The target was the C-type lectin domain of dog (Canis lupus familiaris) CD94, a natural killer cell antigen. The site lay across strands and adjoining loops, and combined hydrophobic and charged residues.

Target sequence: HQCNCYLFFDELKSWTESRDFCASQNSSLLHIQNRDELRFVSSSKYFYWIGVYYSKENGTWLWENGLALPQDLLQTIQTFDTKKCVIYSSSHSVLDVSCEDKSRFICK

Starting sequence of the 88-residue minibinder: GPETPEEFFAAVARSRPSEVSQRLRRFVRDLGAGPPLSRREALRLAREIYRRVSRVVGNPKRVDFIIYYAFSDNPPLMDAYEEMKREQ

This is the structural model for those sequences.
């Protein structure tokens, strides 16, 4: 098994700045693949950028690697403003906010 | 200087619902740079914030998420908001 390594950053950045920073570290913004990953991230009380964006080409929200979101997450996110970005907290699920907002982020 | 609560509430009243989260987060961050709020001050402010944000945003679940997001870095306001919710 390969280990999923999570890097938590408390320096506040916009969504794009956070994405570019993760890429510079040979990683990407957090993409949530399963419930074990949700449980691990749930040990933090803060809100974090996640690596989801609205694909105009596909007409839906996708992870940055092009993969589809889990059904439960998509049902929540599909109601969001497609011009906004998404933050995640284990205690409050997801929220759409301005992509220019400065927030914590996780690289994976 | 920093935005006063009165200035913030006037700005929120003029805001579209989509603008409220960012405005609140900025306001709370500016408060966190100053002297900590007493419990009494935090309760009074959290109640007023809830009332004013609810008036513009409407949806209670969305209001709750917006407030938790903004208060996550201000423990006095977070504690006050949770206390307020238990009493209402």

All structures and binding outcomes were computational predictions, not measurements. Each step made substitutions in the template, the best design so far, and was compared with it.

## Step 1: Q22S

Q22, in binder helix 2, grazed target S98 and D101. Taken on its own, Q22S appeared neutral for predicted binding, and the template stayed. S22 hydrogen-bonded to D101 while binder R25 lost its salt bridge to that residue, so the two changes may have cancelled.

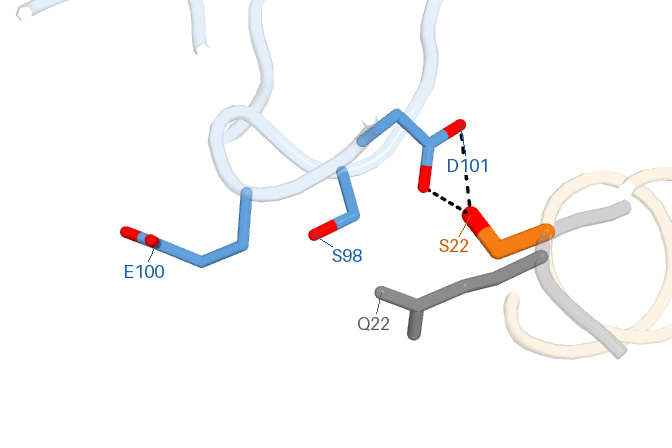
Q22S is shown with the old side chain in gray, the new one in orange, and target S98, E100 and D101 in blue. In every panel, a dashed line is a polar contact in that particular model; only those that persist from model to model count as bonds in the text.

## Step 2: Q22D/Y69Q

Q22 lay at the margin of the site, whereas Y69 in helix 4 packed against target F47, I87, L95, V97 and D101 and hydrogen-bonded to D101. The predicted outcome was essentially unchanged affinity, and the pair was not kept. The pose shifted, with D22 near the like-charged D101 and Q69 bonded to the target K102 backbone. New packing by binder K61 and D64 may have offset contacts lost by R25 and F65.

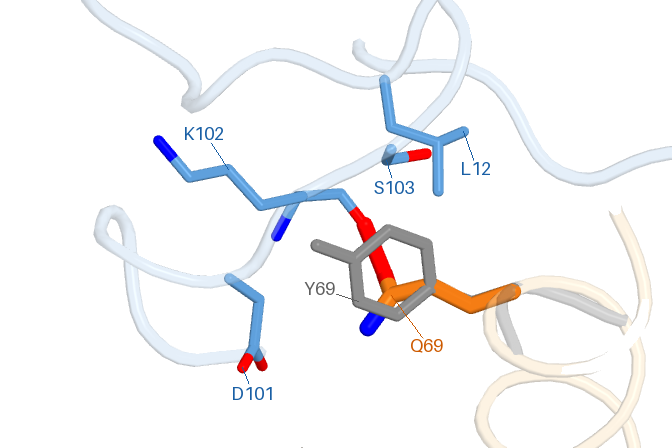
Y69Q is shown near target D101, K102 and S103, with the old binder laid onto the new pose.

## Step 3: S18T/D73N

S18 in helix 2 made a backbone hydrogen bond with target K84, and binder loop residue D73 formed a salt bridge with target R104. With S18T/D73N, the binder was predicted to grip the target worse, and both were dropped. No reliable pose emerged. Removing the charge opposite R104 was a plausible cause, but was not isolated.

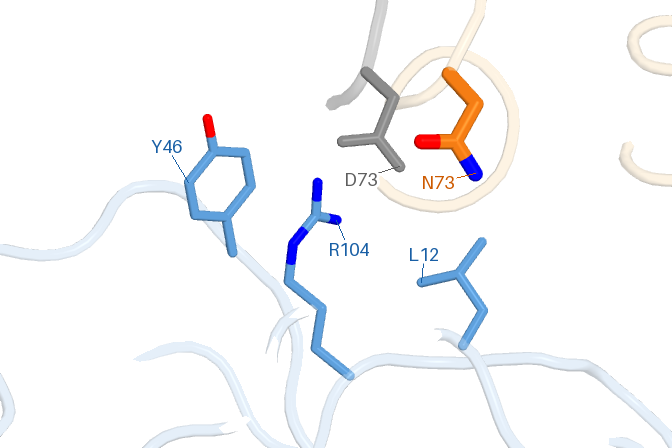
D73N is shown with target L12, Y46 and R104.

## Step 4: D73W

D73, the partner of target R104, was next replaced alone. With D73W, the modelled hold on the target loosened, and aspartate was retained. The pose was uncertain, but tryptophan cannot form a salt bridge, which may account for the loss.

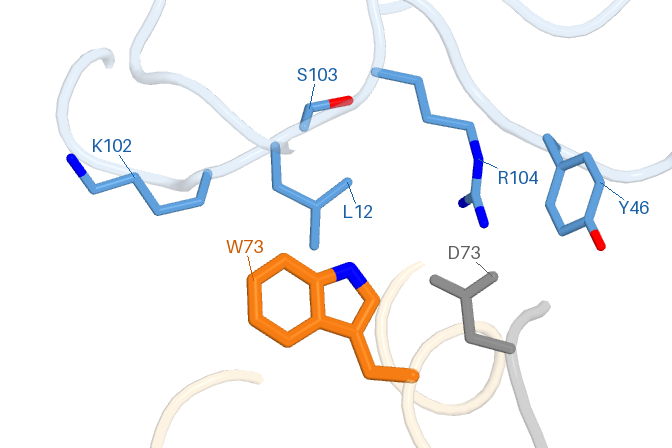
D73W is shown beside target Y46, K102 and R104.

## Step 5: S21F

S21 in helix 2 made only light contact with target V97. Taken on its own, S21F appeared to disfavor predicted binding strongly and was rejected. The binder could not be placed with confidence; possibly there was too little room for a phenyl ring.

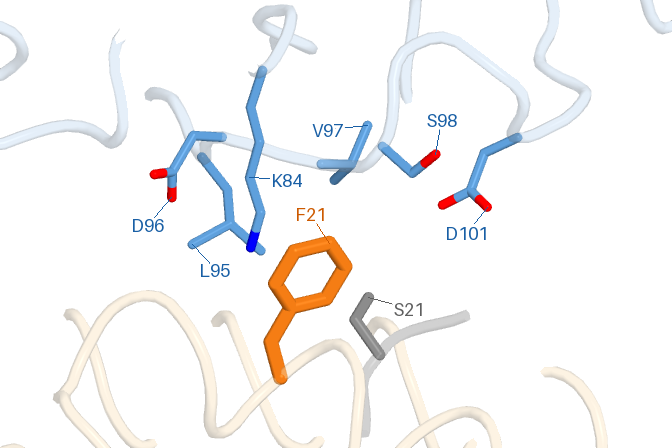
S21F is shown with target K84, L95, D96 and V97.

## Step 6: Y69M/S72L

Y69 covered the hydrophobic patch, and S72, also in helix 4, rested against target F47. The prediction was little change in affinity, and the template stood. The binder took a different pose, with M69 brushing target D101 and K102 and L72 against target L12, so the result said little about these side chains in the original arrangement.

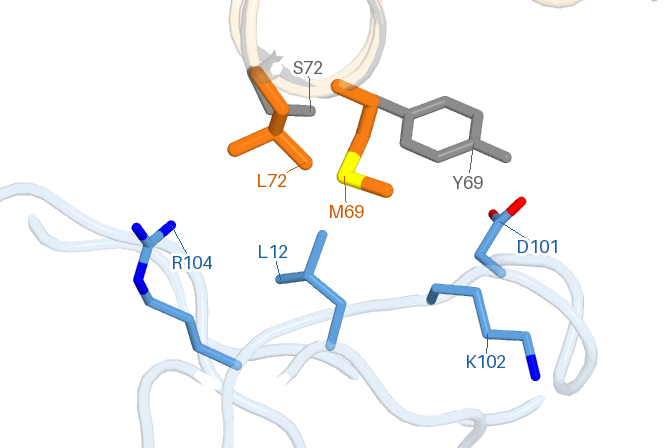
Y69M/S72L is shown near target L12, D101 and K102, with the old binder laid onto the new pose.

## Step 7: S72Q

S72 touched only target F47. With S72Q, the binder was predicted to grip far better, and this variant became the template. Q72 packed against both Y46 and F47 and hydrogen-bonded to the F47 backbone. Glutamine probably supplied the reach that serine lacked, bringing a polar group to the main chain of this target loop.

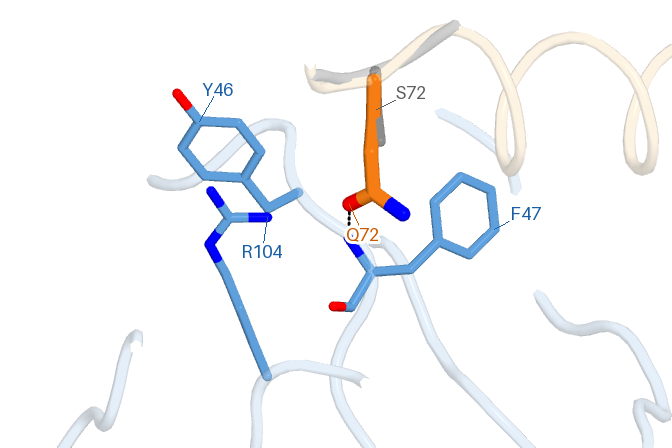
S72Q is shown with target Y46, F47 and R104.

## Step 8: R62L/Y68R

In helix 4, R62 formed a salt bridge with target D96, and Y68 lay against target F47 and H92. With R62L/Y68R, the computed hold loosened greatly, and neither was kept. L62 met target Q78 and F80, and R68 retained only F47. Binder F65 gained packing, but I66 and Y69 lost target L95. The missing salt bridge may have contributed.

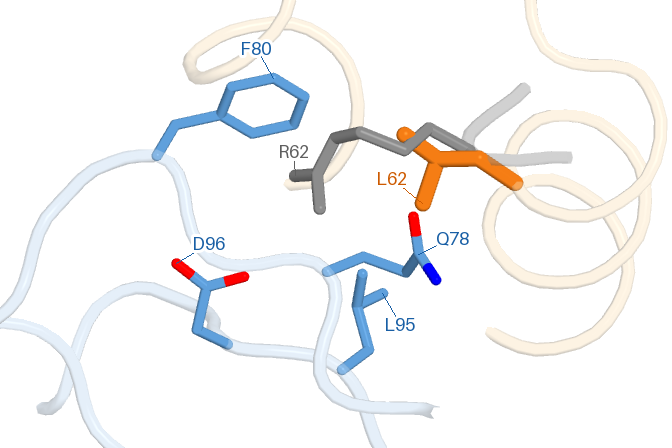
R62L is shown with target Q78, F80, L95 and D96.

## Step 9: Q22E/F65A

In this template Q22 hydrogen-bonded to target D101, and F65 in helix 4 contacted target H92, S93 and L95. Taken together, the substitutions appeared to favor predicted binding, and both joined Q72 in the template. E22 had no stable contact, and A65 touched only L95. The contacts did not explain the gain, although a smaller residue at 65 might have let the helix seat more easily.

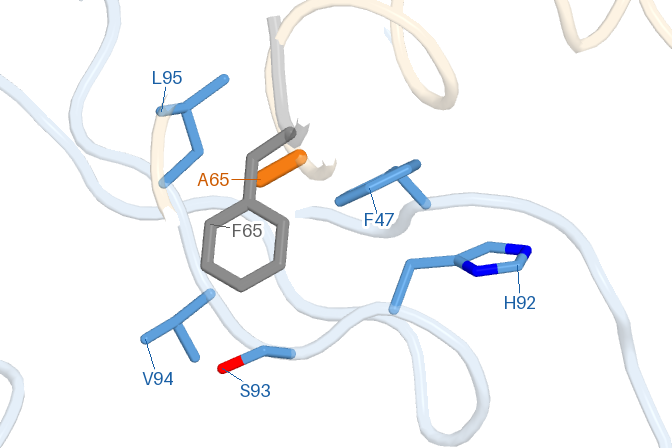
F65A is shown facing target H92, S93 and L95.

## Step 10: S21R/D73G

S21 lightly touched target L95 and V97, and D73 paired with target R104. The predicted outcome was a large loss of affinity, and the pair was discarded. In a shifted pose, R21 formed a salt bridge with target D96 but approached the like-charged K84, while binder R62 lost D96 and G73 made no lasting contact. One new salt bridge apparently could not replace two.

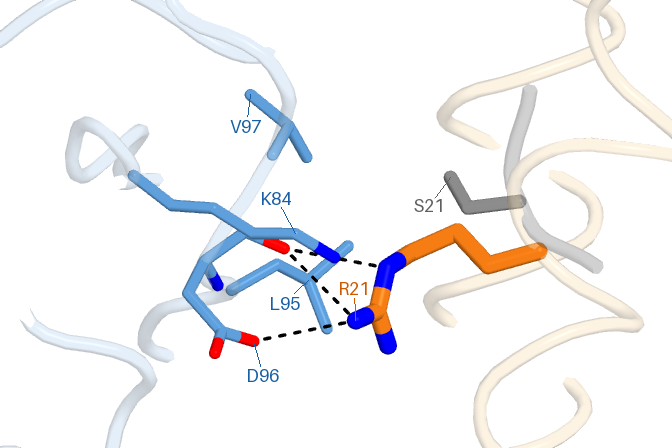
S21R is shown with target K84, L95, D96 and V97.

## Step 11: V12I/Y69Q

V12 in helix 1 had no consistent target contact; Y69 packed against F47, I87, L95 and V97 and bonded to D101. With V12I/Y69Q, the modelled grip was far worse, and the template stayed. I12 remained off the interface, while Q69 lost V97 and D101, and binder S18 and R25 lost hydrogen bonds. Y69Q was the likelier cause, though not isolated; its tolerance in step 2 involved another template and pose.

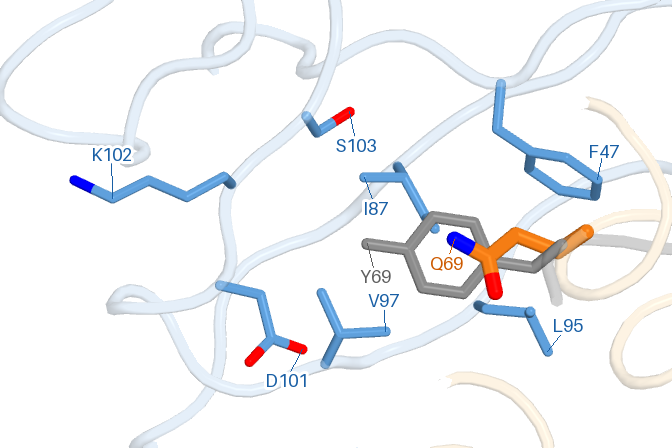
Y69Q is shown with target F47, I87, L95, V97 and D101.

## Step 12: Q72F

Q72 lay against target Y46 and F47 and bonded to the F47 backbone. With Q72F, the predicted hold loosened sharply, so glutamine remained. F72 contacted target Y46 and R104 but lost F47. Its ring could not supply the hydrogen bond, suggesting that bulk alone was insufficient here.

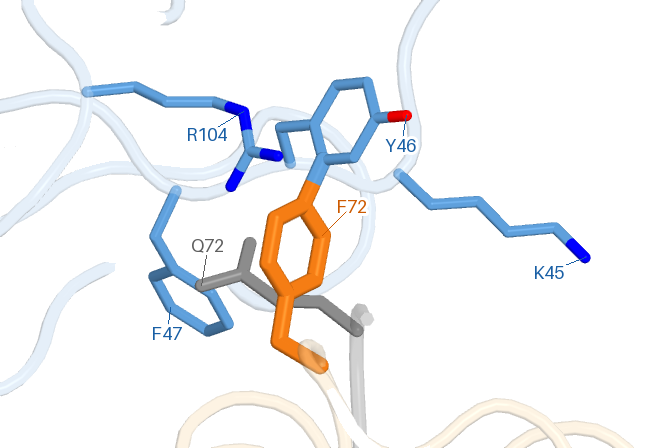
Q72F is shown beside target K45, Y46, F47 and R104.

## Step 13: A65F/Q72S

A65, on target L95, and Q72, on target Y46 and F47, were returned to their starting identities. Together, the reversions appeared to disfavor predicted binding strongly and were not adopted. F65 packed broadly over target F47, I87 and H92 through L95, while S72 lost Y46 and the backbone bond. In line with steps 7 and 12, losing glutamine probably mattered more than the extra packing.

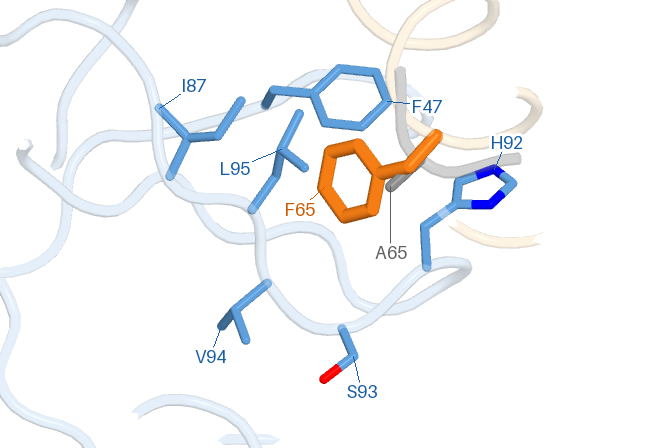
A65F is shown with target F47, I87, H92 and L95.

## Step 14: R62K/Y69D

R62 paired with target D96, and Y69 spanned the hydrophobic patch to D101. The prediction was a loss of affinity, and neither substitution was carried forward. K62 only skimmed L95 and D96, D69 kept just F47 and L95, and binder Q72 lost F47. Both the broken salt bridge and a carboxylate on a nonpolar surface could have been costly.

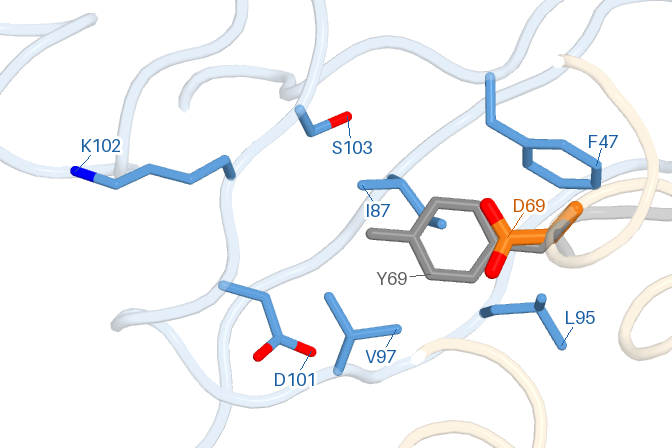
Y69D is shown among target F47, I87, L95, V97 and D101.

## Step 15: Y68S/Y69I

Both tyrosines touched target F47, with Y68 also reaching H92 and Y69 extending to D101. With Y68S/Y69I, the binder was expected to grip far worse, and the tyrosines stayed. S68 contacted only F47, I69 only F47 and I87, and binder R25 lost its bond to target K102. The shorter side chains probably covered too little of the patch.

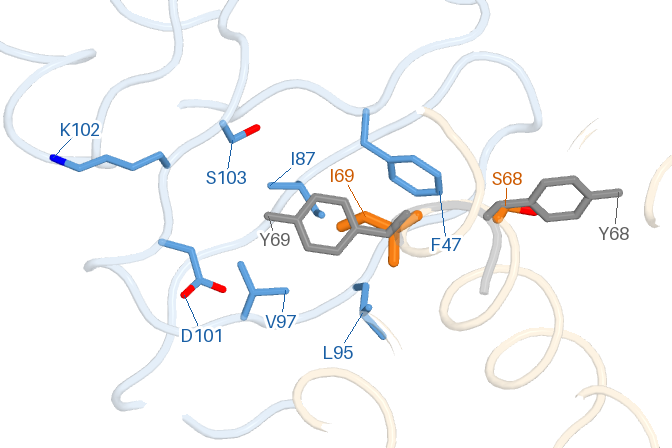
Y68S/Y69I is shown with target F47, I87, L95 and V97.

## Step 16: Y69E

Y69, with its hydrophobic packing and bond to target D101, was replaced alone. With Y69E, the computed hold weakened greatly, and the variant was set aside. E69 kept F47, I87 and L95 but lost V97 and D101, and binder S18, R25 and I66 each lost a contact. A negative charge likely suited neither the nonpolar surface nor the nearby D101.

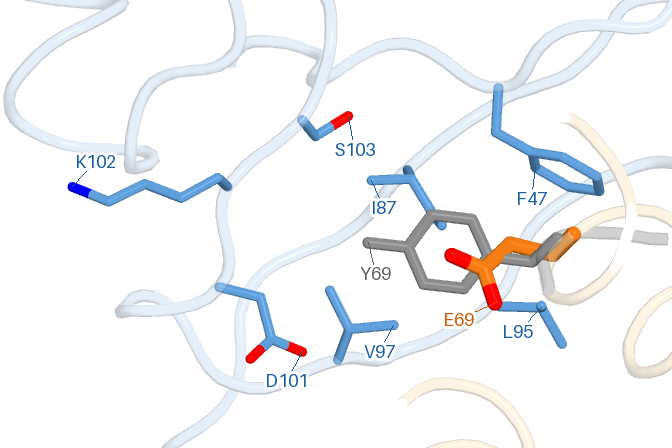
Y69E is shown facing target F47, I87, L95, V97 and D101.

## Step 17: S18Q/R62N

S18 made a backbone hydrogen bond with target K84, and R62 paired with target D96. Taken together, S18Q/R62N appeared to disfavor predicted binding and was not kept. Q18 preserved the bond, but N62 merely grazed target L95, and binder R25 lost its pairing with D101. The missing salt bridges offered the most likely explanation.

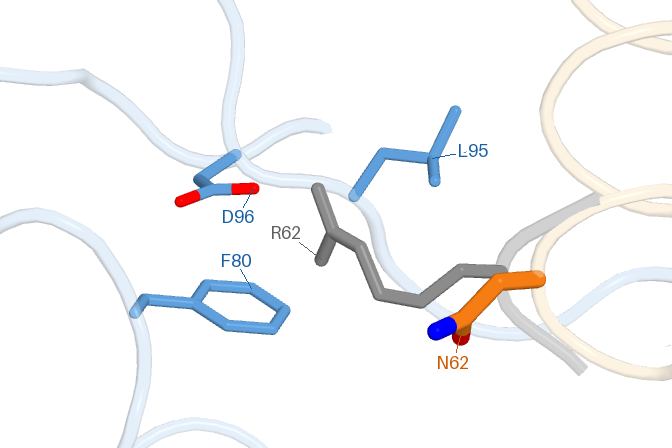
R62N is shown with target F80, L95 and D96.

## Step 18: S18W

The only contact of S18 was its backbone bond with target K84. For S18W, the predicted outcome was about the same affinity, leaving the template in place. W18 made only glancing contact with K84, suggesting that this position tolerated bulk and contributed little.

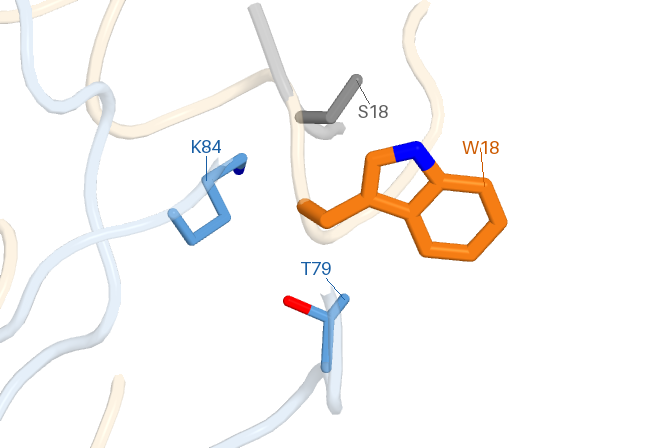
S18W is shown beside target T79 and K84.

## Step 19: Y68R/Y69H

Y68 contacted target F47 and H92, and Y69 linked the hydrophobic patch to D101. With Y68R/Y69H, the modelled grip was about the same, and the template was retained. R68 kept F47, and H69 kept F47, I87 and L95. Binder S18 and R25 lost hydrogen bonds, while R62 gained packing against L95 and binder E82 formed a salt bridge with target K45. These additions, with the aromatic ring of histidine, may have compensated.

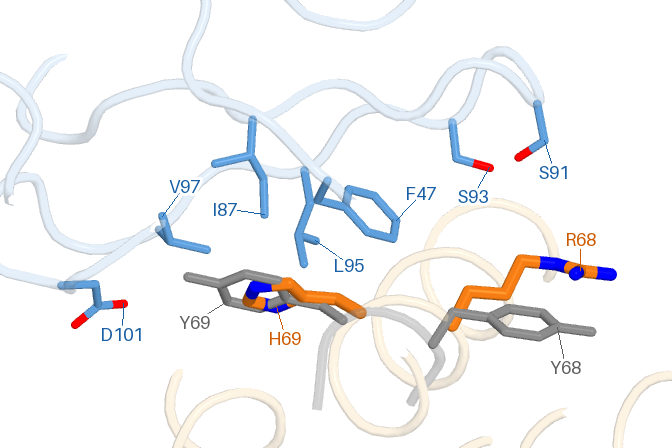
Y68R/Y69H is shown with target F47, I87, L95, V97 and D101.

## Final design and target preferences

The best design came from step 9 and carried Q22E/F65A/S72Q. It was predicted to bind far better than the start, with a confidently modelled interface.

Final sequence: GPETPEEFFAAVARSRPSEVSERLRRFVRDLGAGPPLSRREALRLAREIYRRVSRVVGNPKRVDAIIYYAFQDNPPLMDAYEEMKREQ

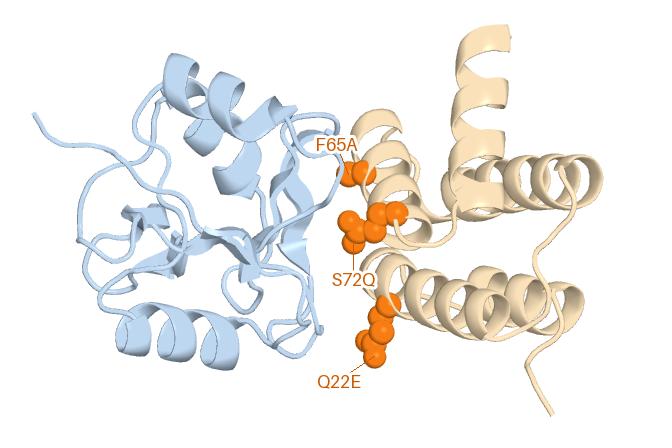
The final complex is shown with the target in pale blue, the binder in pale orange, and side chains that differ from the start as orange spheres.

The predictions favored binder helix 4 lying across the hydrophobic patch. Position 72 did best with glutamine, which both packed against the target Y46 and F47 loop and bonded to its backbone. Position 69 favored an aromatic ring, with tyrosine covering target F47, I87, L95 and V97 and reaching D101. Binder I66 and Y68 added packing, and a small residue at 65 was favored in combination with E22. Around this core, binder R25, R62 and D73 complemented the charges of target D101, D96 and R104, respectively, while position 18 was permissive.

The predictions argued against serine or phenylalanine at 72 and, in this pose, acidic or other nonaromatic residues at 69. Variants with large residues at 21, or lacking R62 or D73, also fared worse, although much of this evidence came from paired substitutions.